# Changing a minibinder against the ribonuclease P protein

The target is the ribonuclease P protein component from Campylobacterota.

Target sequence: MSGIKGDQIDEVYRKGRKFRSPYFTLFYLPHREGLHVSPVVSKKIAKKAVVRNLIKRRLRHLGRLYFSDGKIVVVAKRDLSGVEFQKLEEEFKKIVTKID

Starting minibinder: MLSKEEIELLEDIGAKLMRIMYESDEAEEFIEKLMKMNGYKSKFYKELYKKVGDIIDISISIVDELMEKIEKAQ

The two are predicted to dock like this:
């Protein structure tokens, strides 16, 4: 599955909904044609590329678990590799509830 | 505190910075592939990787600050 294109990111930010949590900021734009989950993890929160990639994998998994469609950008606020999966799940559930 | 016009401009700025963040993250992935192909021996690719990472860090910070400012005004 390809990522979101650059000019479509403007639309996600401008027209999408923004959800803040202690662990990440999630931008959601309705999109019935599919699900596009794009995690962003900076070096500031995780120095090692392998750790950043693990965090991205967890966020993609959670996006696929809780959303059936949409264009989603998830920006990590901290090193999520040490955060309990259940805590991240709870935040995703809260967001999905607000969208429905 | 913030006028409607100010909020719209801050949203416009945020959208541009979010795009910079997103595009820079993809660029970083491409640079990492180049580094792996070179066995992590290229000083040029290592320096480029670091610089692009700084762009990602800075753009995330600005987007967060703008969102917080708009949120507090509403």
């Amino acid at each position: 599955m390809s990522g979101i294109k650059g000019d479509q990111i403007d639309e996600v930010y401008r027209k999408g909904r923004k959800f803040r949590s202690p662990y990440f900021t999630l931008f959601y734009l309705p999109h019935r044609e599919g699900l596009h989950v794009s995690p962003v993890v900076s070096k500031k929160i995780a120095k090692k590329a392998v750790v950043r990639n693990l965090i991205k994998r967890r966020l993609r998994h959670l996006g696929r678990l809780y959303f059936s469609d949409g264009k989603i950008v998830v920006v990590a606020k901290r090193d999520l590799s040490g955060v309990e999966f259940q805590k991240l799940e709870e935040e995703f559930k809260k967001i999905v509830t607000k969208i429905d | 505190m913030l006028s409607k016009e100010e909020i719209e401009l801050l949203e416009d700025i945020g959208a541009k910075l979010m795009r910079i963040m997103y595009e820079s993250d993809e660029a970083e992935e491409f640079i990492e592939k180049l580094m792996k192909m070179n066995g992590y021996k290229s000083k040029f690719y290592k320096e480029l990787y670091k610089k692009v990472g700084d762009i990602i860090d800075i753009s995330i910070s600005i987007v967060d600050e703008l969102m917080e400012k708009i949120e507090k005004a509403q």

All structures and binding effects here are computed, not measured, and may be mistaken.

## Trial 1: E11K, G14E, Y22L and I60D

Together, these changes to the starting binder are predicted to be strongly deleterious. Y22L removes hydrogen bonds to the target's I4 backbone and S38, while I60D puts a charge against the target's hydrophobic V75. E11 and G14 only graze the target. No reliable pose emerges, and no single change can be blamed. The starting design remains the baseline.

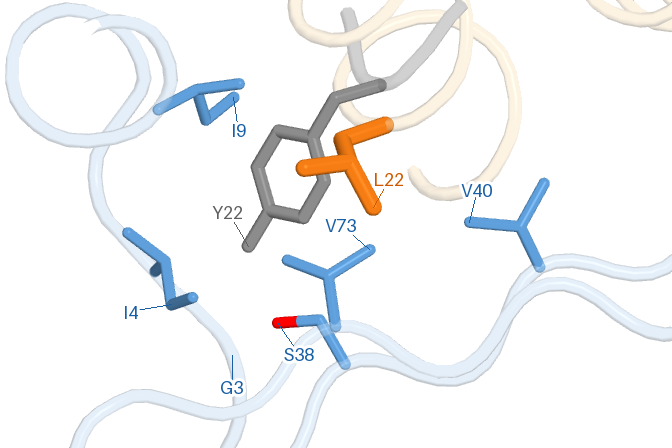
Y22L near target I4, I9 and S38, with the old side chain gray, the new one orange and target residues blue. The close-ups each come from a single predicted structure, whose polar contacts are dashed; the discussion ignores those that don't recur across predictions.

## Trial 2: G53W

G53W is predicted to destabilize the complex severely and is dropped. This glycine in the binder's second helix lies beside the target's loop residue K43. A bulky indole may not fit there, though the bound structure is too uncertain to confirm a clash.

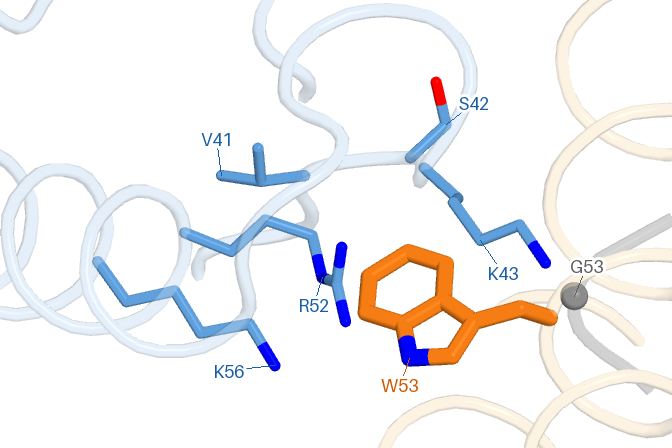
G53W with target V41, S42, K43, R52 and K56.

## Trial 3: E23K

The prediction for E23K is deleterious, so the baseline stays. E23, on the first helix, only brushes target G6, and the variant has no dependable pose. The contacts do not explain the loss, but reversing a negative charge may be unfavorable near so basic a target.

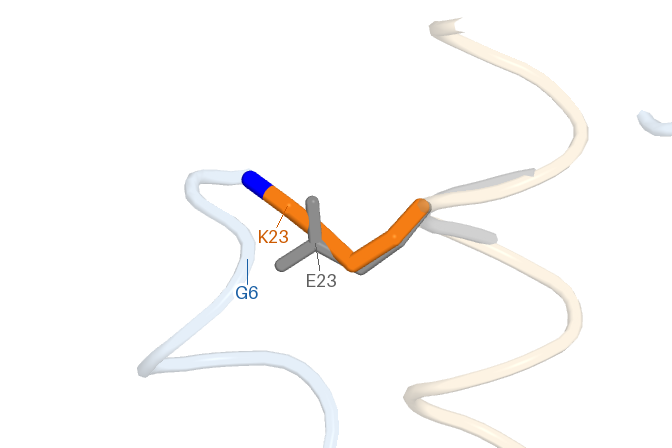
E23K beside target G6.

## Trial 4: E11N

E11N is predicted to be neutral and is not adopted. The glutamate skims target Y13 and K18, and the asparagine skims just Y13. This peripheral position apparently does not need its charge.

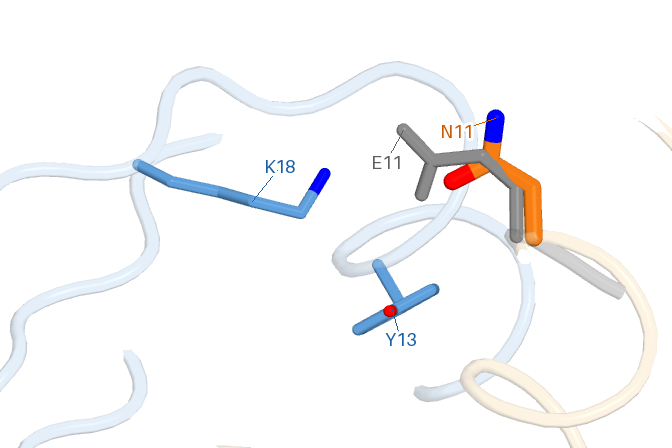
E11N with target Y13 and K18.

## Trial 5: Y22K

Y22K is predicted to destabilize the complex and is set aside. Besides making hydrogen bonds, the tyrosine rests against target I4, I9 and S38. Lysine yields no trustworthy pose, plausibly because its charge suits this largely nonpolar patch poorly.

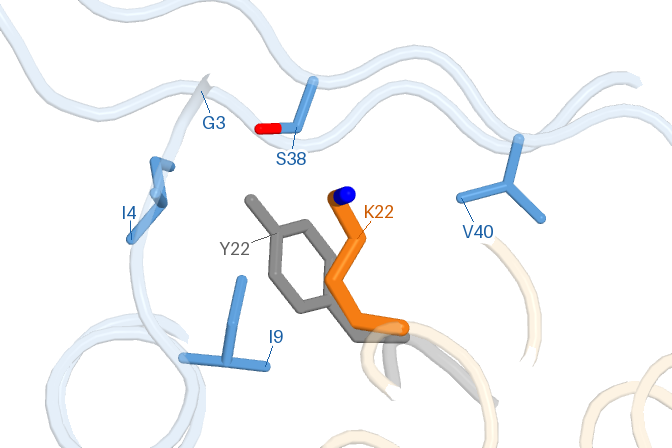
Y22K among target I4, I9, S38 and V40.

## Trial 6: S61D

S61D is predicted to be beneficial and enters the baseline. The serine, on the second helix, has no lasting contact with the target, whereas the aspartate forms a salt bridge with target K44. The gain probably comes from pairing with this loop lysine at a previously idle position.

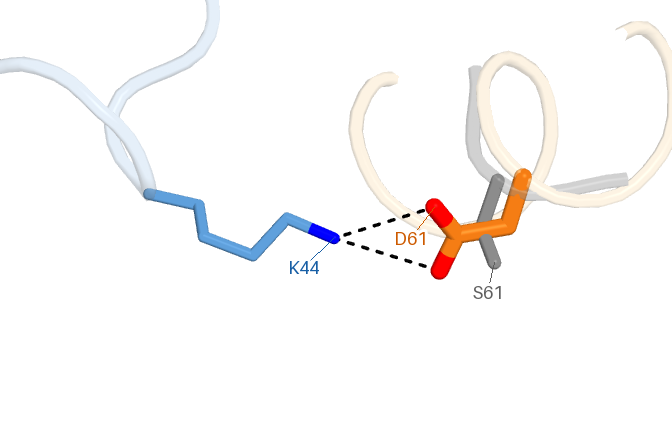
S61D beside target K44.

## Trial 7: D25E

Lengthening this first-helix side chain is predicted to be deleterious, and D25 stays. Glutamate preserves the packing on target V40 and the salt bridge to K56, and also reaches M1. Elsewhere, binder Y49 settles against target K43, but binder K50 and D54 lose a backbone hydrogen bond and a salt bridge to that lysine. Those losses may outweigh the added packing.

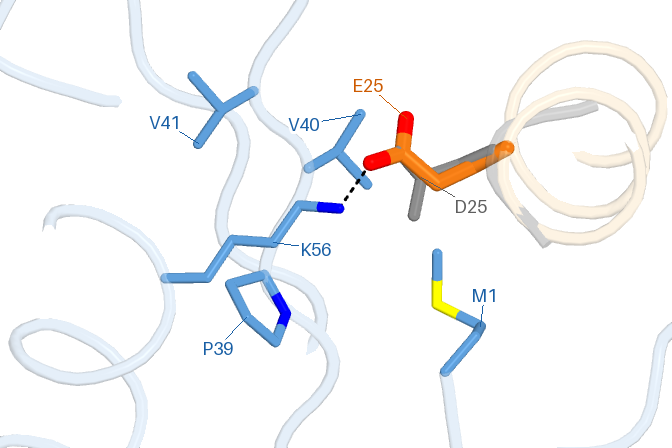
D25E with target M1, V40 and K56.

## Trial 8: R19S, Y22F, Y49W and I60M

This combination is predicted to be highly destabilizing and is discarded. R19S shortens a side chain lying against target G6 and D7. Y22F and Y49W remove hydroxyls from residues that hydrogen-bond to target S38 and R52, respectively, and I60M reshapes the contact with S42 and V75. The model cannot place the variant reliably, and the individual effects are unknown.

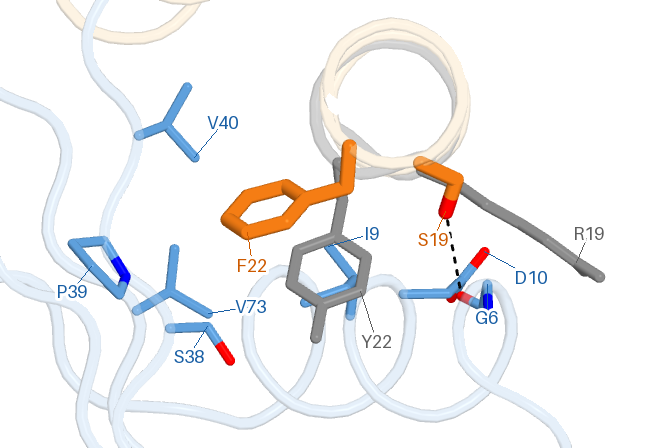
Y22F and R19S near target G6, I9, D10 and S38.

## Trial 9: M21Y, E32M, D54Y and M67A

A strongly deleterious effect is predicted, leaving the baseline intact. M21Y puts a rigid ring where methionine fits against target V40 and V75, and M67A trims a side chain covering target K18 and F27. D54Y gives up the salt bridge to target K43, while E32 is marginal. Disturbed packing is a plausible cause, but there is no firm pose to inspect.

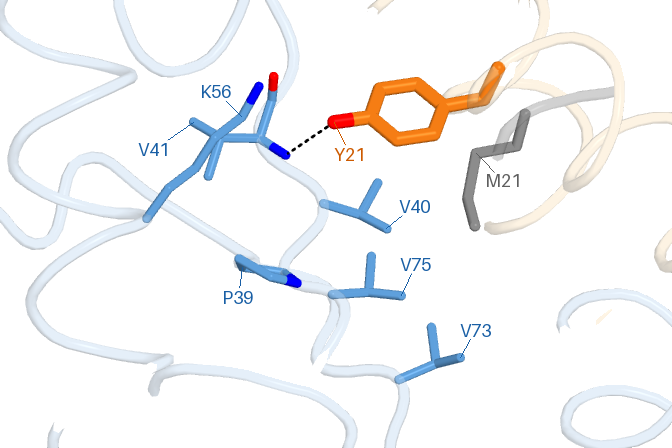
M21Y with target V40, V73 and V75.

## Trial 10: E11R, Y22F, E29D and E71D

These changes are predicted to destabilize the complex greatly, and none is kept. E29D and E71D retain their charge but shorten the reach toward their salt-bridge partners, target K56 and R20. E11R brings positive charge near target R14, and Y22F removes the hydroxyl. With the pose unresolved, any of them could contribute.

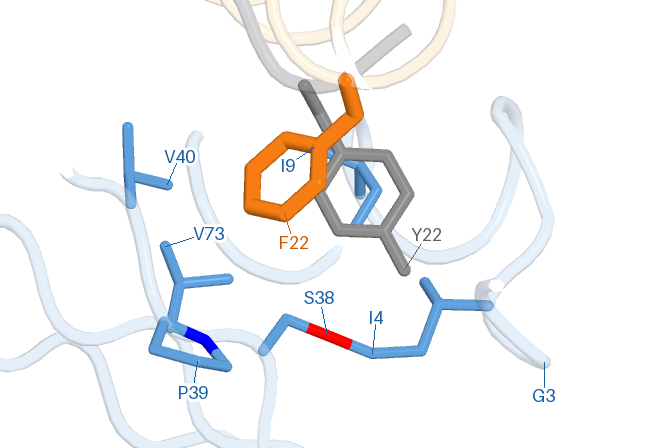
Y22F near target I4, I9, S38 and V73.

## Trial 11: E11Y, E29I, G53Q and D54Q

The set is predicted to be severely deleterious and is dropped. E29I and D54Q remove the acids paired with target K56 and K43, G53Q adds bulk beside K43, and E11Y places a ring near Y13 and R14. Lost charge pairing or crowding could explain why no convincing pose appears.

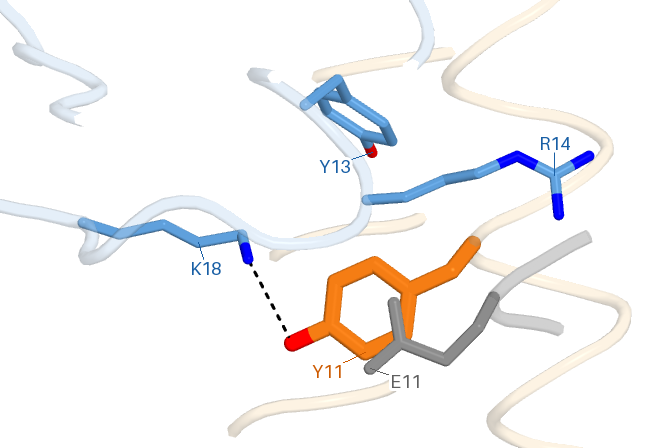
E11Y with target Y13, R14 and K18.

## Trial 12: D12A, R19N, E29R and K50A

Marked destabilization is predicted for this group, so the baseline holds. D12A removes the salt bridge to target R14, and E29R turns attraction to target K56 into likely repulsion. R19N shortens the side chain over target G6 and D7. K50 bonds to target K43 through the backbone, which alanine could in principle still do. The pose is uncertain, and the effects cannot be separated.

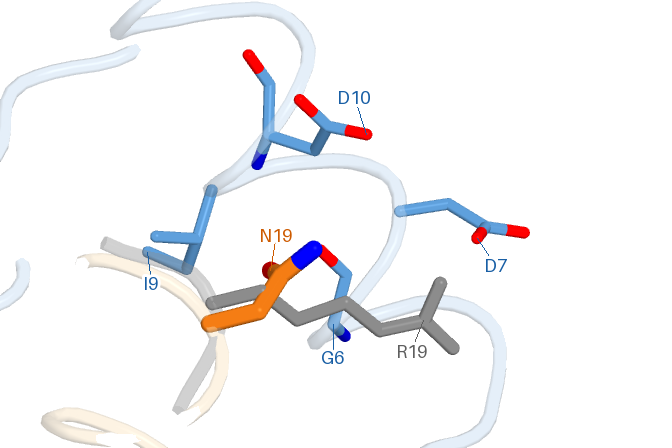
R19N near target G6, D7, I9 and D10.

## Trial 13: R19Q, Y22H, L66W and E71Q

This variant is predicted to be strongly deleterious and is not retained. Y22H puts a smaller, more polar ring against target I4 and I9, and E71Q neutralizes the partner of target R20. R19Q alters the contact with G6 and D7, while L66W enlarges a residue that just reaches target Y13. No credible pose shows which matters most.

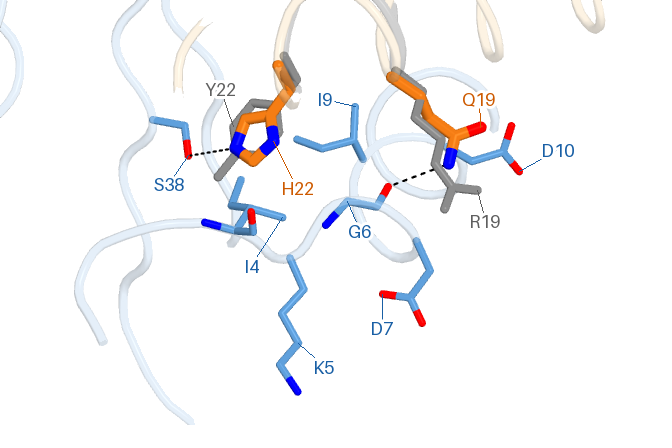
Y22H and R19Q near target I4, G6, D7, I9 and S38.

## Trial 14: M18F

M18F is predicted to stabilize the complex greatly and joins S61D in the baseline. The methionine, on the first helix, occupies a hydrophobic pocket lined by target I9, Y13, F27 and V73. Phenylalanine keeps these contacts and adds V12, suggesting that its ring fills the pocket more completely. Binder R19, Y22 and M67 also gain packing on target I9, V73 and Y13, respectively, although binder A15 loses touch with D10.

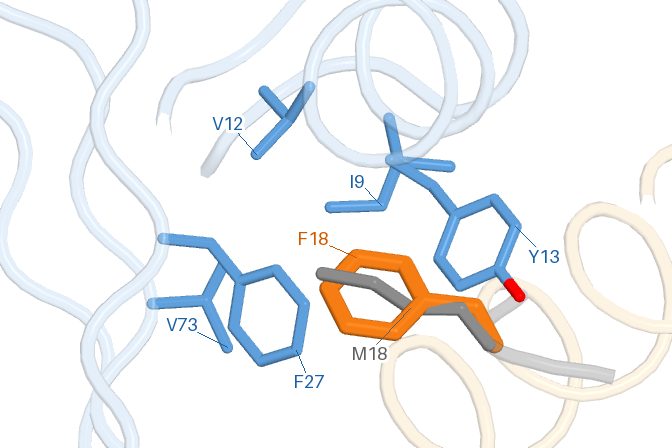
M18F among target I9, V12, Y13, F27 and V73.

## Trial 15: E11N, D25F, Y49D and I56T

Together these changes are predicted to be beneficial, and all enter the baseline. F25 gives up the salt bridge to target K56 but lies against that lysine, V40 and V41. D49 trades contacts with target A49 and R52 for a salt bridge to K43. N11 and T56 remain marginal.

Elsewhere, binder E28 pairs with target K43, D64 pairs with R20, and D57 hydrogen-bonds to S42. Binder K50 and D54 release K43, and E32 loses its hydrogen bond to target N53. Broader packing and new partners for K43 may explain the gain, but no change can be credited alone.

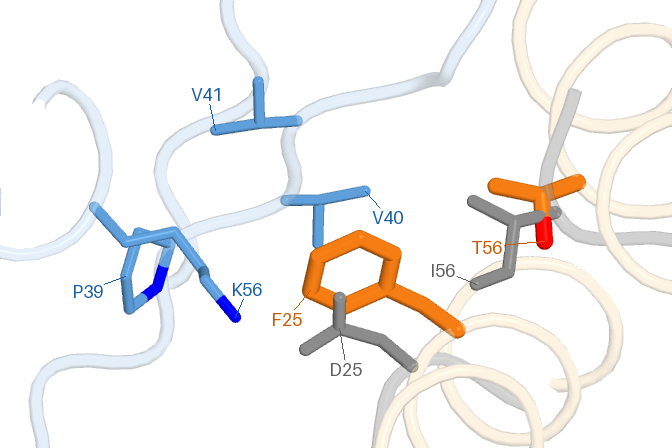
D25F and I56T with target P39, V40, V41 and K56.

## Trial 16: Y22M

Y22M is predicted to be neutral, and the tyrosine stays. Methionine loses the hydrogen bonds and packing with target I4 and S38 but still contacts I9 and V73. Binder M67 shifts from target Y13 to T25. In this baseline, nonpolar packing seems sufficient at position 22.

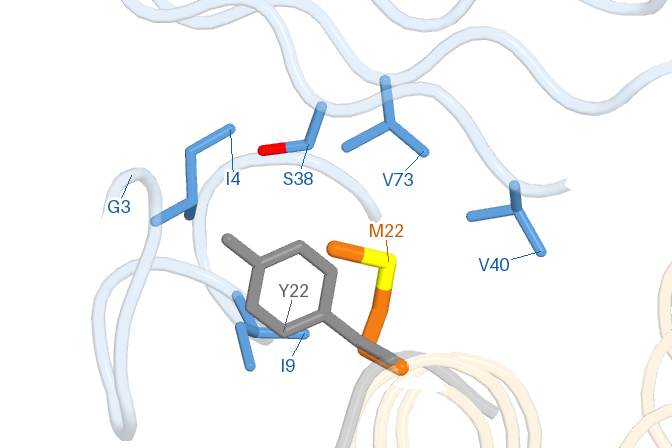
Y22M among target I4, I9, S38 and V73.

## Trial 17: D64E

A neutral effect is predicted for D64E, which is not adopted. On the second helix, glutamate keeps the salt bridge to target R20 and adds a hydrogen bond to T25, while binder E68 also pairs with R20. The extra contacts bring no evident benefit, perhaps because that arginine already has acidic partners.

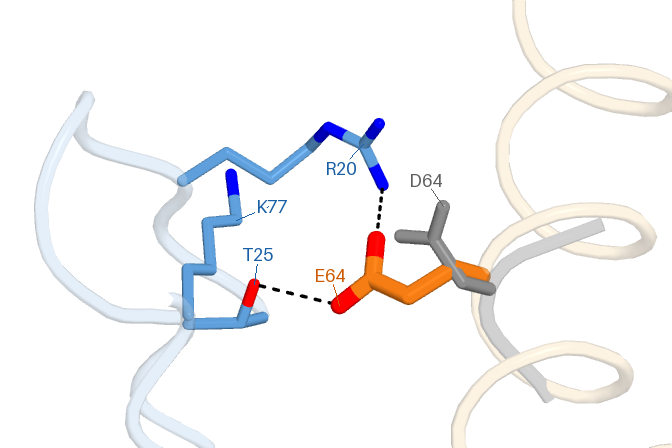
D64E with target R20, T25 and K77.

## The final design

The best design comes from trial 15 and carries E11N, M18F, D25F, Y49D, I56T and S61D. It is predicted to form a much more stable complex than the starting binder, with a confidently modelled interface.

Final sequence: MLSKEEIELLNDIGAKLFRIMYESFEAEEFIEKLMKMNGYKSKFYKELDKKVGDITDISIDIVDELMEKIEKAQ

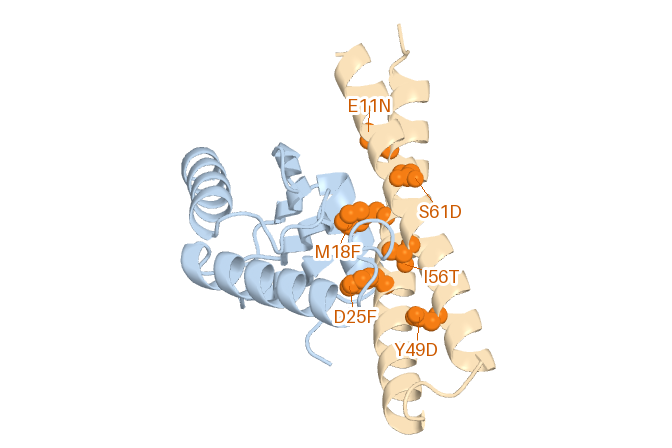
The final complex, with the target pale blue, the binder pale orange and side chains that differ from the start as orange spheres.

## What this target wants from a binder

The predictions favor a well-filled hydrophobic center. The clearest preference is for phenylalanine at binder position 18, in the pocket formed by target I9, V12, Y13, F27 and V73. Position 22 accepts tyrosine or, in the later baseline, methionine. Binder M21, F25 and I60 cover target V40 and V75, and M67 rests on Y13 and F27, though their individual contributions are untested.

Around this center, the models favor acids facing the target's basic residues. Binder D61 pairing with target K44 is the gain seen in isolation. Binder D12 also pairs with target R14, E28 and D49 with K43, E29 with K56, and D64 and E71 with R20. Position 64 takes either acid.

The predictions argue against lysine at binder positions 22 and 23, tryptophan at 53 and lengthening aspartate 25 to glutamate. They also disfavor most combinations that disturb several established contacts at once.